# Shaping a nanobody against a plasmid stabilization protein

Our target is a plasmid stabilization system protein, or possibly one domain of it. The site we are looking at spans several strands and their neighboring loops.

Here is the target: MTWLVNFSAQAEKFLKQQRIPKDIIYRLIQKALMKFRGERININLKKLGGVWEGFYRIRKGKVRIMAEFNFDNASVYIEVIDWRGNAYKS

And here is the starting nanobody: QVQLQESGGGLVQPGGSLRLSCAASGFTFSESLMYWVRQAPEKGLEWVSTIRAHNGNTYYKDSVKGRFTVSRDNAKNTLYLQMNSLKPEDAAQYYCAKPNYSGLGRGPYNLGSNYRGQGTQVTVSS

Predicted starting complex, target first:
């Protein structure tokens, strides 16, 4: 089944402003889906709670993705894409 | 400028009901998830409920499930919290809030760094 990936307005704006190709996002989503199917995949994927209940966070380098997966209709909604941290490191 | 203004708090007896409202401006309300947090005296902020923008899905802290209902009216830029079967432990200052999407590390997980209003007081006493 082909999964549909939709982006929030915030996510679209971030990708455009930071000049990040959507292909990077699609590859991370594919890895997450493989892990959900039981494959041993090296991906930084975490189920969230509280304010973000119902969402997963995916990290790759400085990029953080917050996404909701709907397995009933094979769709993913990308709610947030942002930088994981700032330039300051102690 | 993001602005959030809560209203509808008050004094209610145990088992009673209140409906909180939150008027929002300065951002595209229909594209943001919104949430409620509360703070009782000498306690930190406690997450209560969230409503998503794109699908309207709602989520609740376990202790309020079945008693509280979060909803939104995108045409009026307003968030609501219907609180039924109120208990003394629900007494708190209630804030509506939205995530800070500035993208610098801590935003969505840090309740204190997100946008919130001035709050509205809910008091539950006989």
């Amino acid at each position: 089944m082909t999964w549909l990936v939709n982006f929030s307005a915030q996510a679209e704006k971030f990708l455009k402003q930071q000049r990040i190709p959507k292909d990077i996002i699609y590859r991370l989503i594919q890895k997450a889906l493989m892990k959900f199917r039981g494959e041993r995949i090296n991906i930084n994927l975490k189920k969230l709670g509280g304010v973000w209940e119902g969402f997963y966070r995916i990290r790759k380098g400085k990029v953080r993705i917050m996404a909701e997966f709907n397995f009933d209709n094979a769709s993913v909604y990308i709610e947030v894409i942002d930088w994981r941290g700032n330039a300051y490191k102690s | 400028q993001v602005q959030l203004q809560e209203s509808g708090g008050g004094l209610v007896q145990p088992g009673g009901s209140l409906r909180l409202s939150c008027a929002a401006s300065g951002f595209t309300f229909s594209e943001s998830l919104m949430y409620w947090v509360r703070q009782a005296p000498e306690k930190g902020l406690e997450w209560v409920s969230t409503i998503r923008a794109h699908n309207g899905n709602t989520y609740y802290k376990d202790s309020v499930k079945g008693r509280f209902t979060v909803s939104r009216d995108n045409a009026k830029n307003t968030l609501y919290l219907q609180m039924n079967s109120l208990k003394p432990e629900d007494a708190a200052q209630y804030y509506c809030a939205k995530p800070n999407y500035s993208g610098l590390g801590r935003g969505p997980y840090n309740l204190g760094s997100n946008y919130r209003g001035q709050g509205t007081q809910v008091t539950v006493s006989s």

Numbering runs sequentially along each chain, without an antibody scheme, and residues belong to the nanobody unless I assign them to the target. Every structure and verdict you'll meet is a computer prediction, with no experiment behind it. Each mutant is compared with the parent sequence, the best design so far, and only favored changes carry forward.

## 1. Y35L and Y59M

Y35 in CDR1 rests on target V51, while Y59 in CDR2 touches target E53 and G54 and hydrogen-bonds to target E68. The calculation strongly disfavors this mutant and finds no reliable pose. Losing either ring could be responsible.

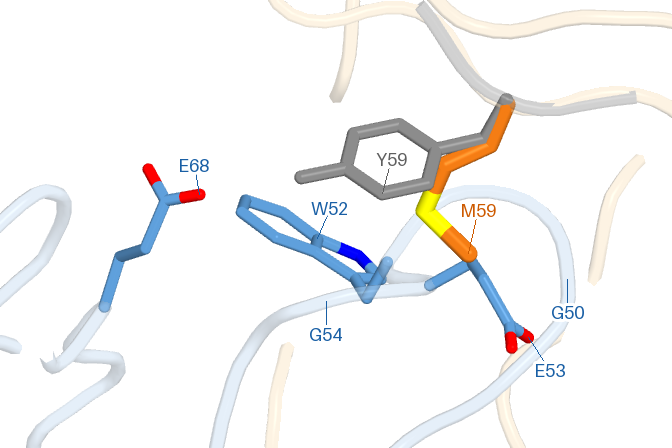
Y59M on the parent's pose near target E53, G54 and E68, with the old side chain gray, the new orange and the target blue. Each close-up shows one of several predicted models, with close polar atoms joined by dashes; the discussion ignores those that don't recur across predictions.

## 2. L104Y and G105M

Both CDR3 residues only graze the target around its G85. The mutant is disfavored. M105 reaches target M66, but Y104 finds no steady partner, the pose shifts, and P108 loses target W52 and M66. The added bulk may displace the loop.

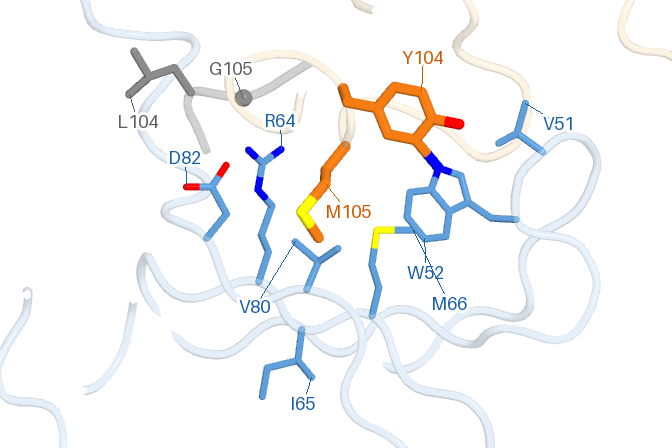
L104Y and G105M near target W52, M66 and V80, with the parent overlaid on the new pose.

## 3. Y101P and Y109D

In CDR3, Y101 touches target Q10, W52 and V80 and hydrogen-bonds to target E79; Y109 lies against target L48, R57 and M66. The calculation disfavors the pair. The pose moves, P101 makes no lasting contact, and D109 hardly reaches the target. New contacts from R52 and L104 apparently cannot compensate.

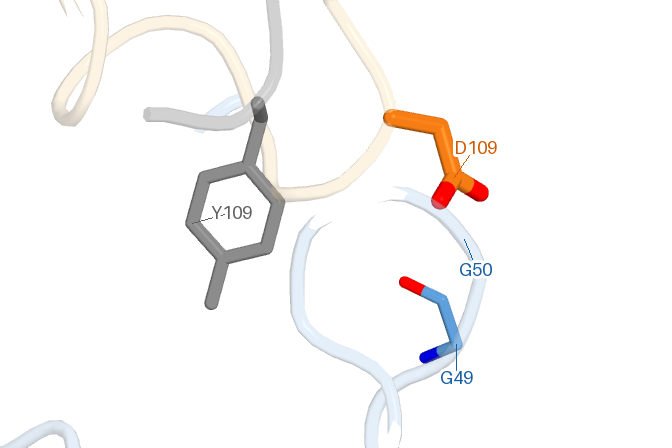
Y109D near target G49 and G50, with the parent overlaid on the new pose.

## 4. Y59N and Y109D

Y59 meets target E53, G54 and E68, and Y109 covers target L48, R57 and M66. This mutant is favored and becomes the parent sequence. N59 keeps target E53, while D109 merely brushes target G49 and G50. R52 gains a salt bridge to target E68 as N55 and N57 lose their bonds there. That trade may help, though we cannot credit either change alone.

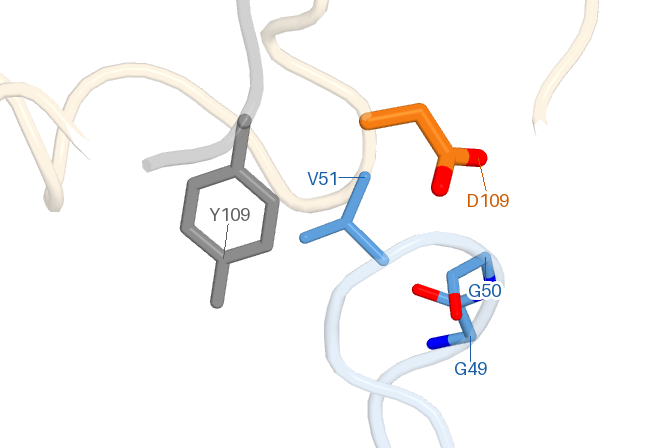
Y109D beside target G49, G50 and V51, with the parent overlaid on the new pose.

## 5. L33Q and P108V

L33 in CDR1 sits against target W52 and F55; P108 lightly touches target L48 and W52. The result is strongly disfavored, with no dependable pose. Polar glutamine may suit that aromatic patch poorly, or valine may distort CDR3.

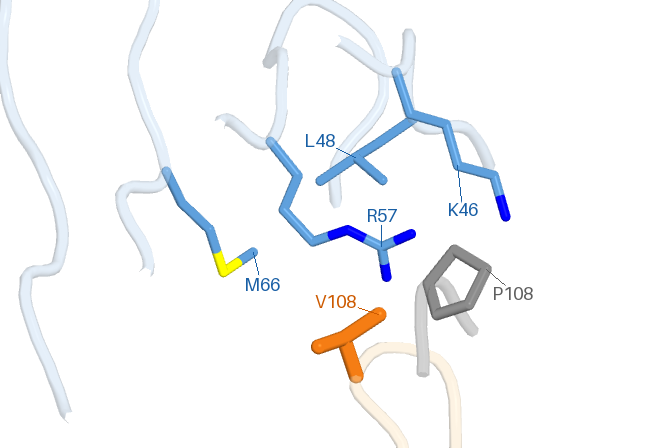
P108V on the parent's pose, near target L48 and M66.

## 6. P108Y and D109T

P108 skims target L48 and W52, and D109 skims target G49 and G50. The calculation has no real preference, so the parent sequence stays. Y108 contacts target W52, M66 and V80, but L104 loses target V80 and R52 packs less against target E68, perhaps cancelling the gain.

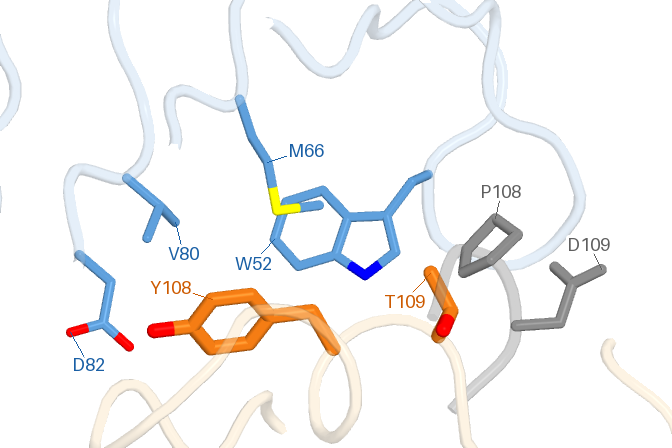
P108Y and D109T near target W52, M66 and V80, with the parent overlaid on the new pose.

## 7. R52H and G103F

R52 in CDR2 bonds to the target's E53 backbone, touches its F55 and pairs with its E68. G103 in CDR3 has no steady partner. The calculation favors this mutant, and we keep both changes. H52 holds the same partners, now hydrogen-bonding to target E68, and N55 and N57 regain their bonds there. F103 stays free, so my inference is that compact histidine lets its neighbors share the carboxylate.

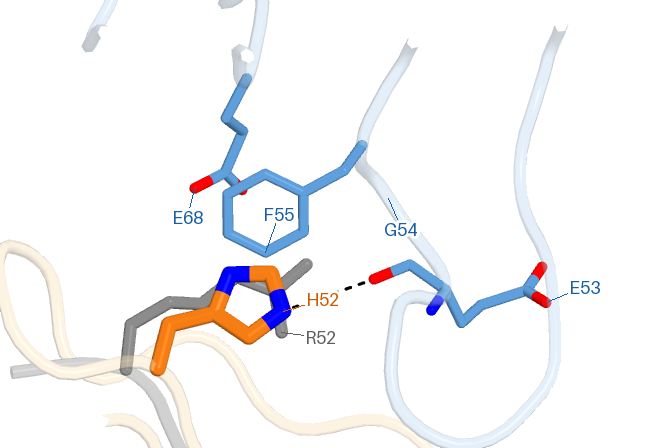
R52H among target E53, G54, F55 and E68.

## 8. Y101T and F103I

Y101 bonds to target E79 and leans on target V80, while F103 has no stable contact. This pair is strongly disfavored. T101 scarcely reaches the surface, I103 remains unengaged, and T50 loses its packing against target V51. Threonine is probably too short to replace tyrosine.

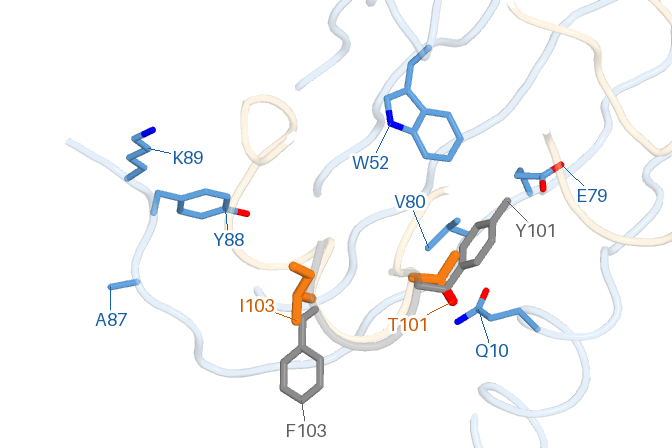
Y101T and F103I with target Q10, W52, E79 and V80.

## 9. P99I and R106Q

In CDR3, P99 rests on target W52, and R106 grazes target R64 and G85. The calculation disfavors this heavily. I99 still meets target W52 and Q106 holds nothing, while T50 and H52 lose contacts with target V51 and E53. Proline's rigidity may help position the interface.

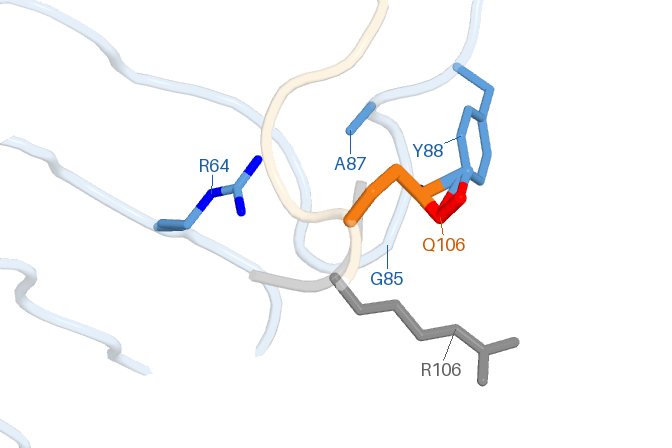
R106Q near target R64 and G85.

## 10. L104I and P108G

L104 touches target V80; P108 now touches target L48, W52 and M66, with a backbone bond to that tryptophan. The mutant is neither favored nor disfavored, and we leave it behind. I104 adds target W52, R64 and M66, while G108 keeps only the backbone bond. One position seems to supply the packing the other gives up.

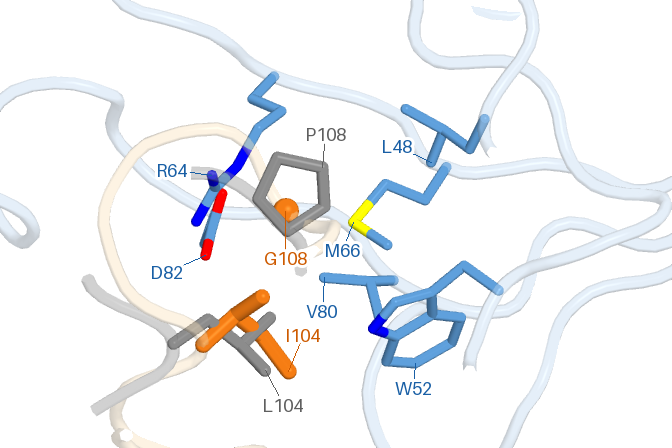
L104I and P108G around target W52, M66 and V80.

## 11. Y101L and P108A

Y101 engages target E79 and V80, and P108 engages target L48, W52 and M66. This mutant is strongly disfavored. L101 keeps target V80, and A108 keeps only target L48. Since glycine was tolerated at 108 alongside I104, I suspect the missing tyrosine and its hydrogen bond.

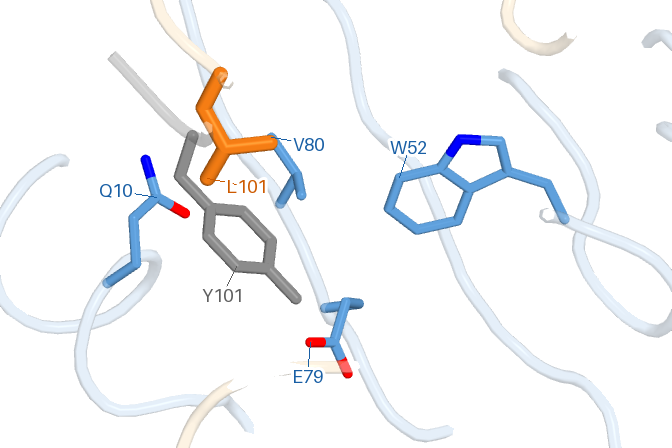
Y101L beside target W52, E79 and V80.

## 12. G107H and D109E

G107 has no regular partner, and D109 only brushes target G49, V51 and W52. The calculation favors the pair, giving us a new parent sequence. H107 makes no steady contact, but E109 settles against target L48 and G49 and bonds to that glycine's backbone. Glutamate's extra carbon plausibly provides the reach.

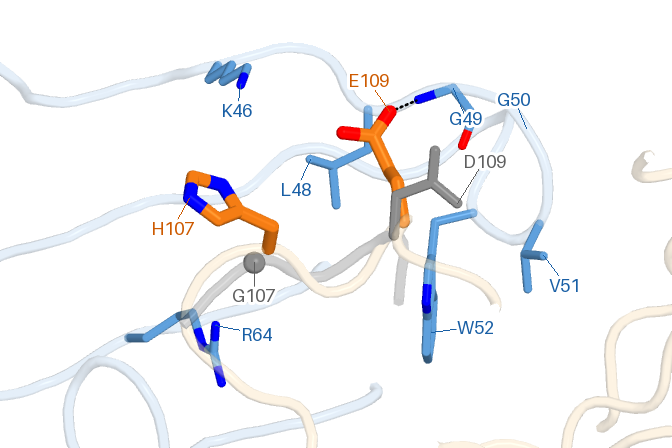
G107H and D109E with target K46, L48, G49 and R64.

## 13. Y101A and L104Y

Y101 contacts target W52, E79 and V80, and L104 shares that valine. The mutant is heavily disfavored. A101 just grazes target D82, Y104 moves to target W52, and H52 loses its bond to target E53. Alanine likely leaves the tyrosine's space unfilled, though Y104 may also hurt.

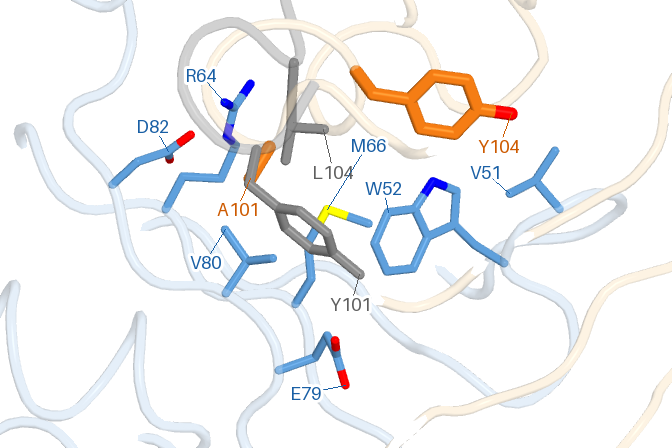
Y101A and L104Y near target W52, E79, V80 and D82.

## 14. Y35E and N57P

Y35 covers target V51, and N57 in CDR2 bonds to target E68. The calculation strongly disfavors these changes, and no trustworthy pose emerges. A charge beside valine is probably costly, and proline cannot donate asparagine's hydrogen bond.

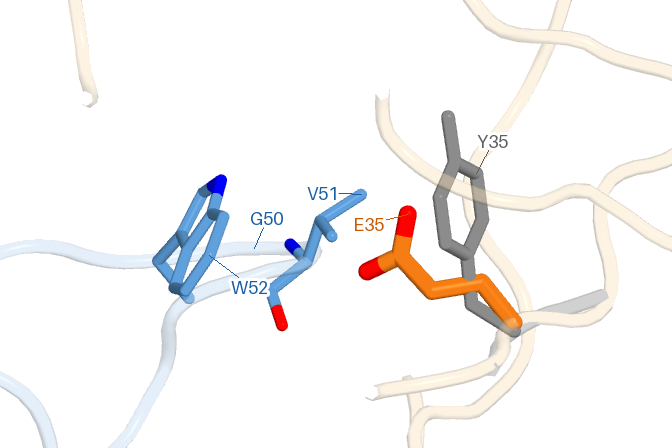
Y35E on the parent's pose, beside target G50, V51 and W52.

## 15. Y35H and R106K

Y35 lies on target V51, while R106 skims target R64 and G85. This mutant is disfavored by a wide margin. K106 reaches target R64, but the pose shifts, H35 turns to target W52, and T50 loses target V51. Tyrosine may be what keeps that valine seated.

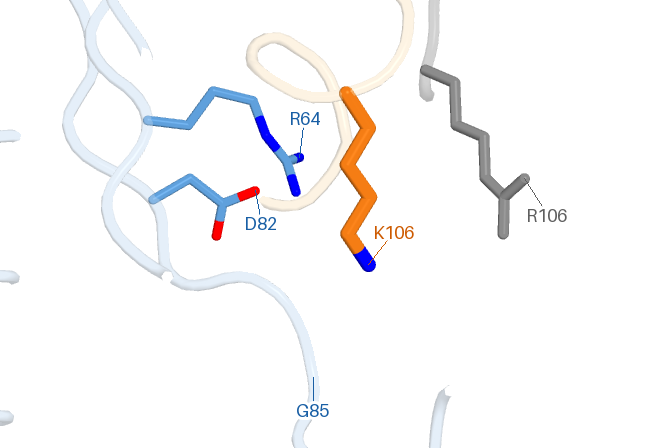
R106K near target R64, D82 and G85.

## 16. L104Y and E109H

L104 meets target V80, and E109 holds target L48 and G49. The calculation strongly disfavors the mutant. In a shifted pose, neither new ring makes firm contact, Y101 loses target W52, and G105 loses its backbone bond to target R64. The rings may fit this stretch of CDR3 poorly.

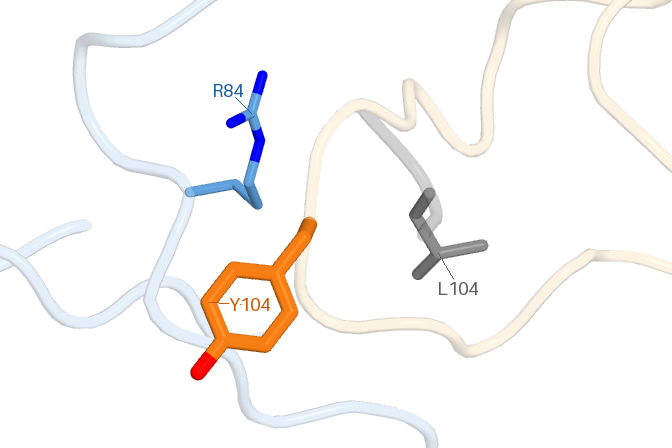
L104Y near target R84, with the parent overlaid on the new pose.

## 17. H52R and E109Y

H52 contacts target E53, F55 and E68, while E109 bonds to target G49. Restoring these starting residues is disfavored. R52 recovers its salt bridge, but N57 loses target E68, and Y109 makes only glancing contact. The salt bridge apparently does not repay the lost hydrogen bonds.

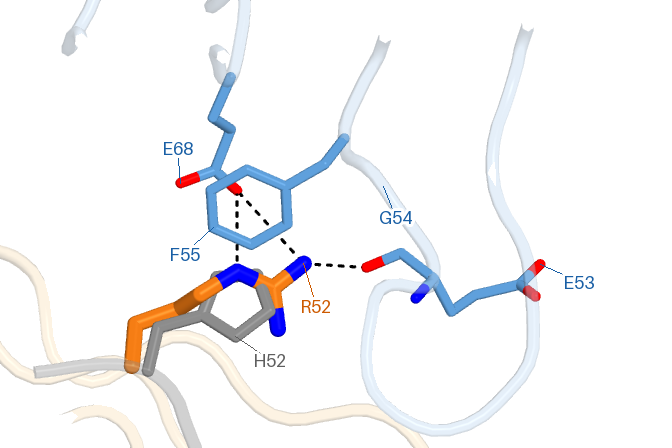
H52R among target E53, F55 and E68.

## 18. N59Y and R106H

N59 touches target E53, and R106 grazes target R64 and G85. The calculation favors this mutant, so both changes stay. Y59 adds target G54 and a hydrogen bond to target E68, while H106 rests against target R84 and G85. Both rings plausibly contribute by covering more surface.

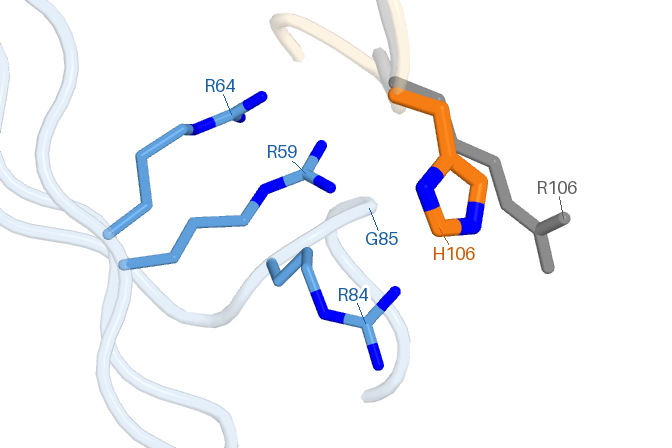
R106H beside target R64, R84 and G85.

## 19. Y35W and F103S

Y35 sits on target V51, and F103 now touches target N86. The pair is strongly disfavored. W35 gains target W52 and a bond to the target's V51 backbone, but T50 and H52 lose their bonds to that loop, and S103 holds nothing. The larger ring may crowd out its neighbors.

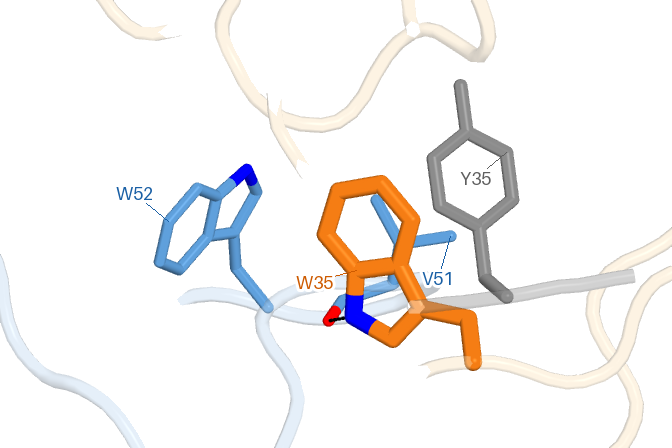
Y35W against target V51 and W52.

## What the target wants

Mutant 18 is our best design, strongly favored over the start and with a confidently predicted interface. It carries R52H, G103F, R106H, G107H and Y109E.

Here is its sequence: QVQLQESGGGLVQPGGSLRLSCAASGFTFSESLMYWVRQAPEKGLEWVSTIHAHNGNTYYKDSVKGRFTVSRDNAKNTLYLQMNSLKPEDAAQYYCAKPNYSFLGHHPENLGSNYRGQGTQVTVSS

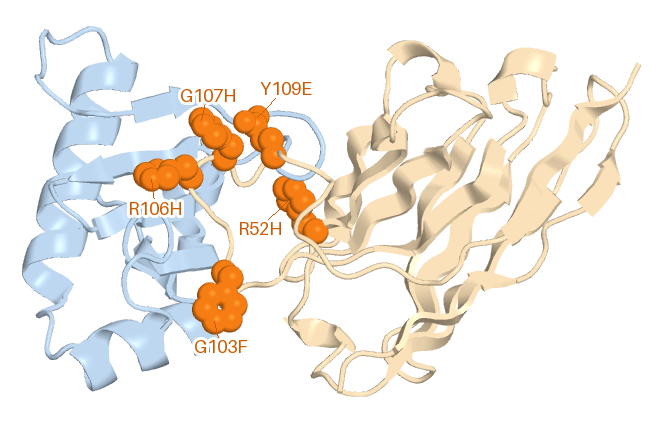
The final complex, with the target pale blue, the nanobody pale orange and side chains that differ from the start as orange spheres.

Because changes came in pairs, the lessons for single positions are inferences. The predictions favor enclosing target V51 and W52 with L33, Y35, framework W47 and P99, while T50 bonds to the target backbone. Around target E68, they favor shared hydrogen bonding from H52, N55, N57 and Y59 over an arginine salt bridge.

In CDR3, they favor tyrosine at 101, whose ring meets target W52 and V80 while its hydroxyl reaches target E79. They also favor an aliphatic residue at 104, histidine at 106 beside target R84, a backbone bond from 108 to target W52, and glutamate at 109 to reach target G49.

What should you avoid? Every mutant that replaces Y35 or Y101, or puts tyrosine at 104, is disfavored. For better predicted binding, keep those two tyrosines, and be wary of any new contact that costs T50 and H52 their hold on the target backbone.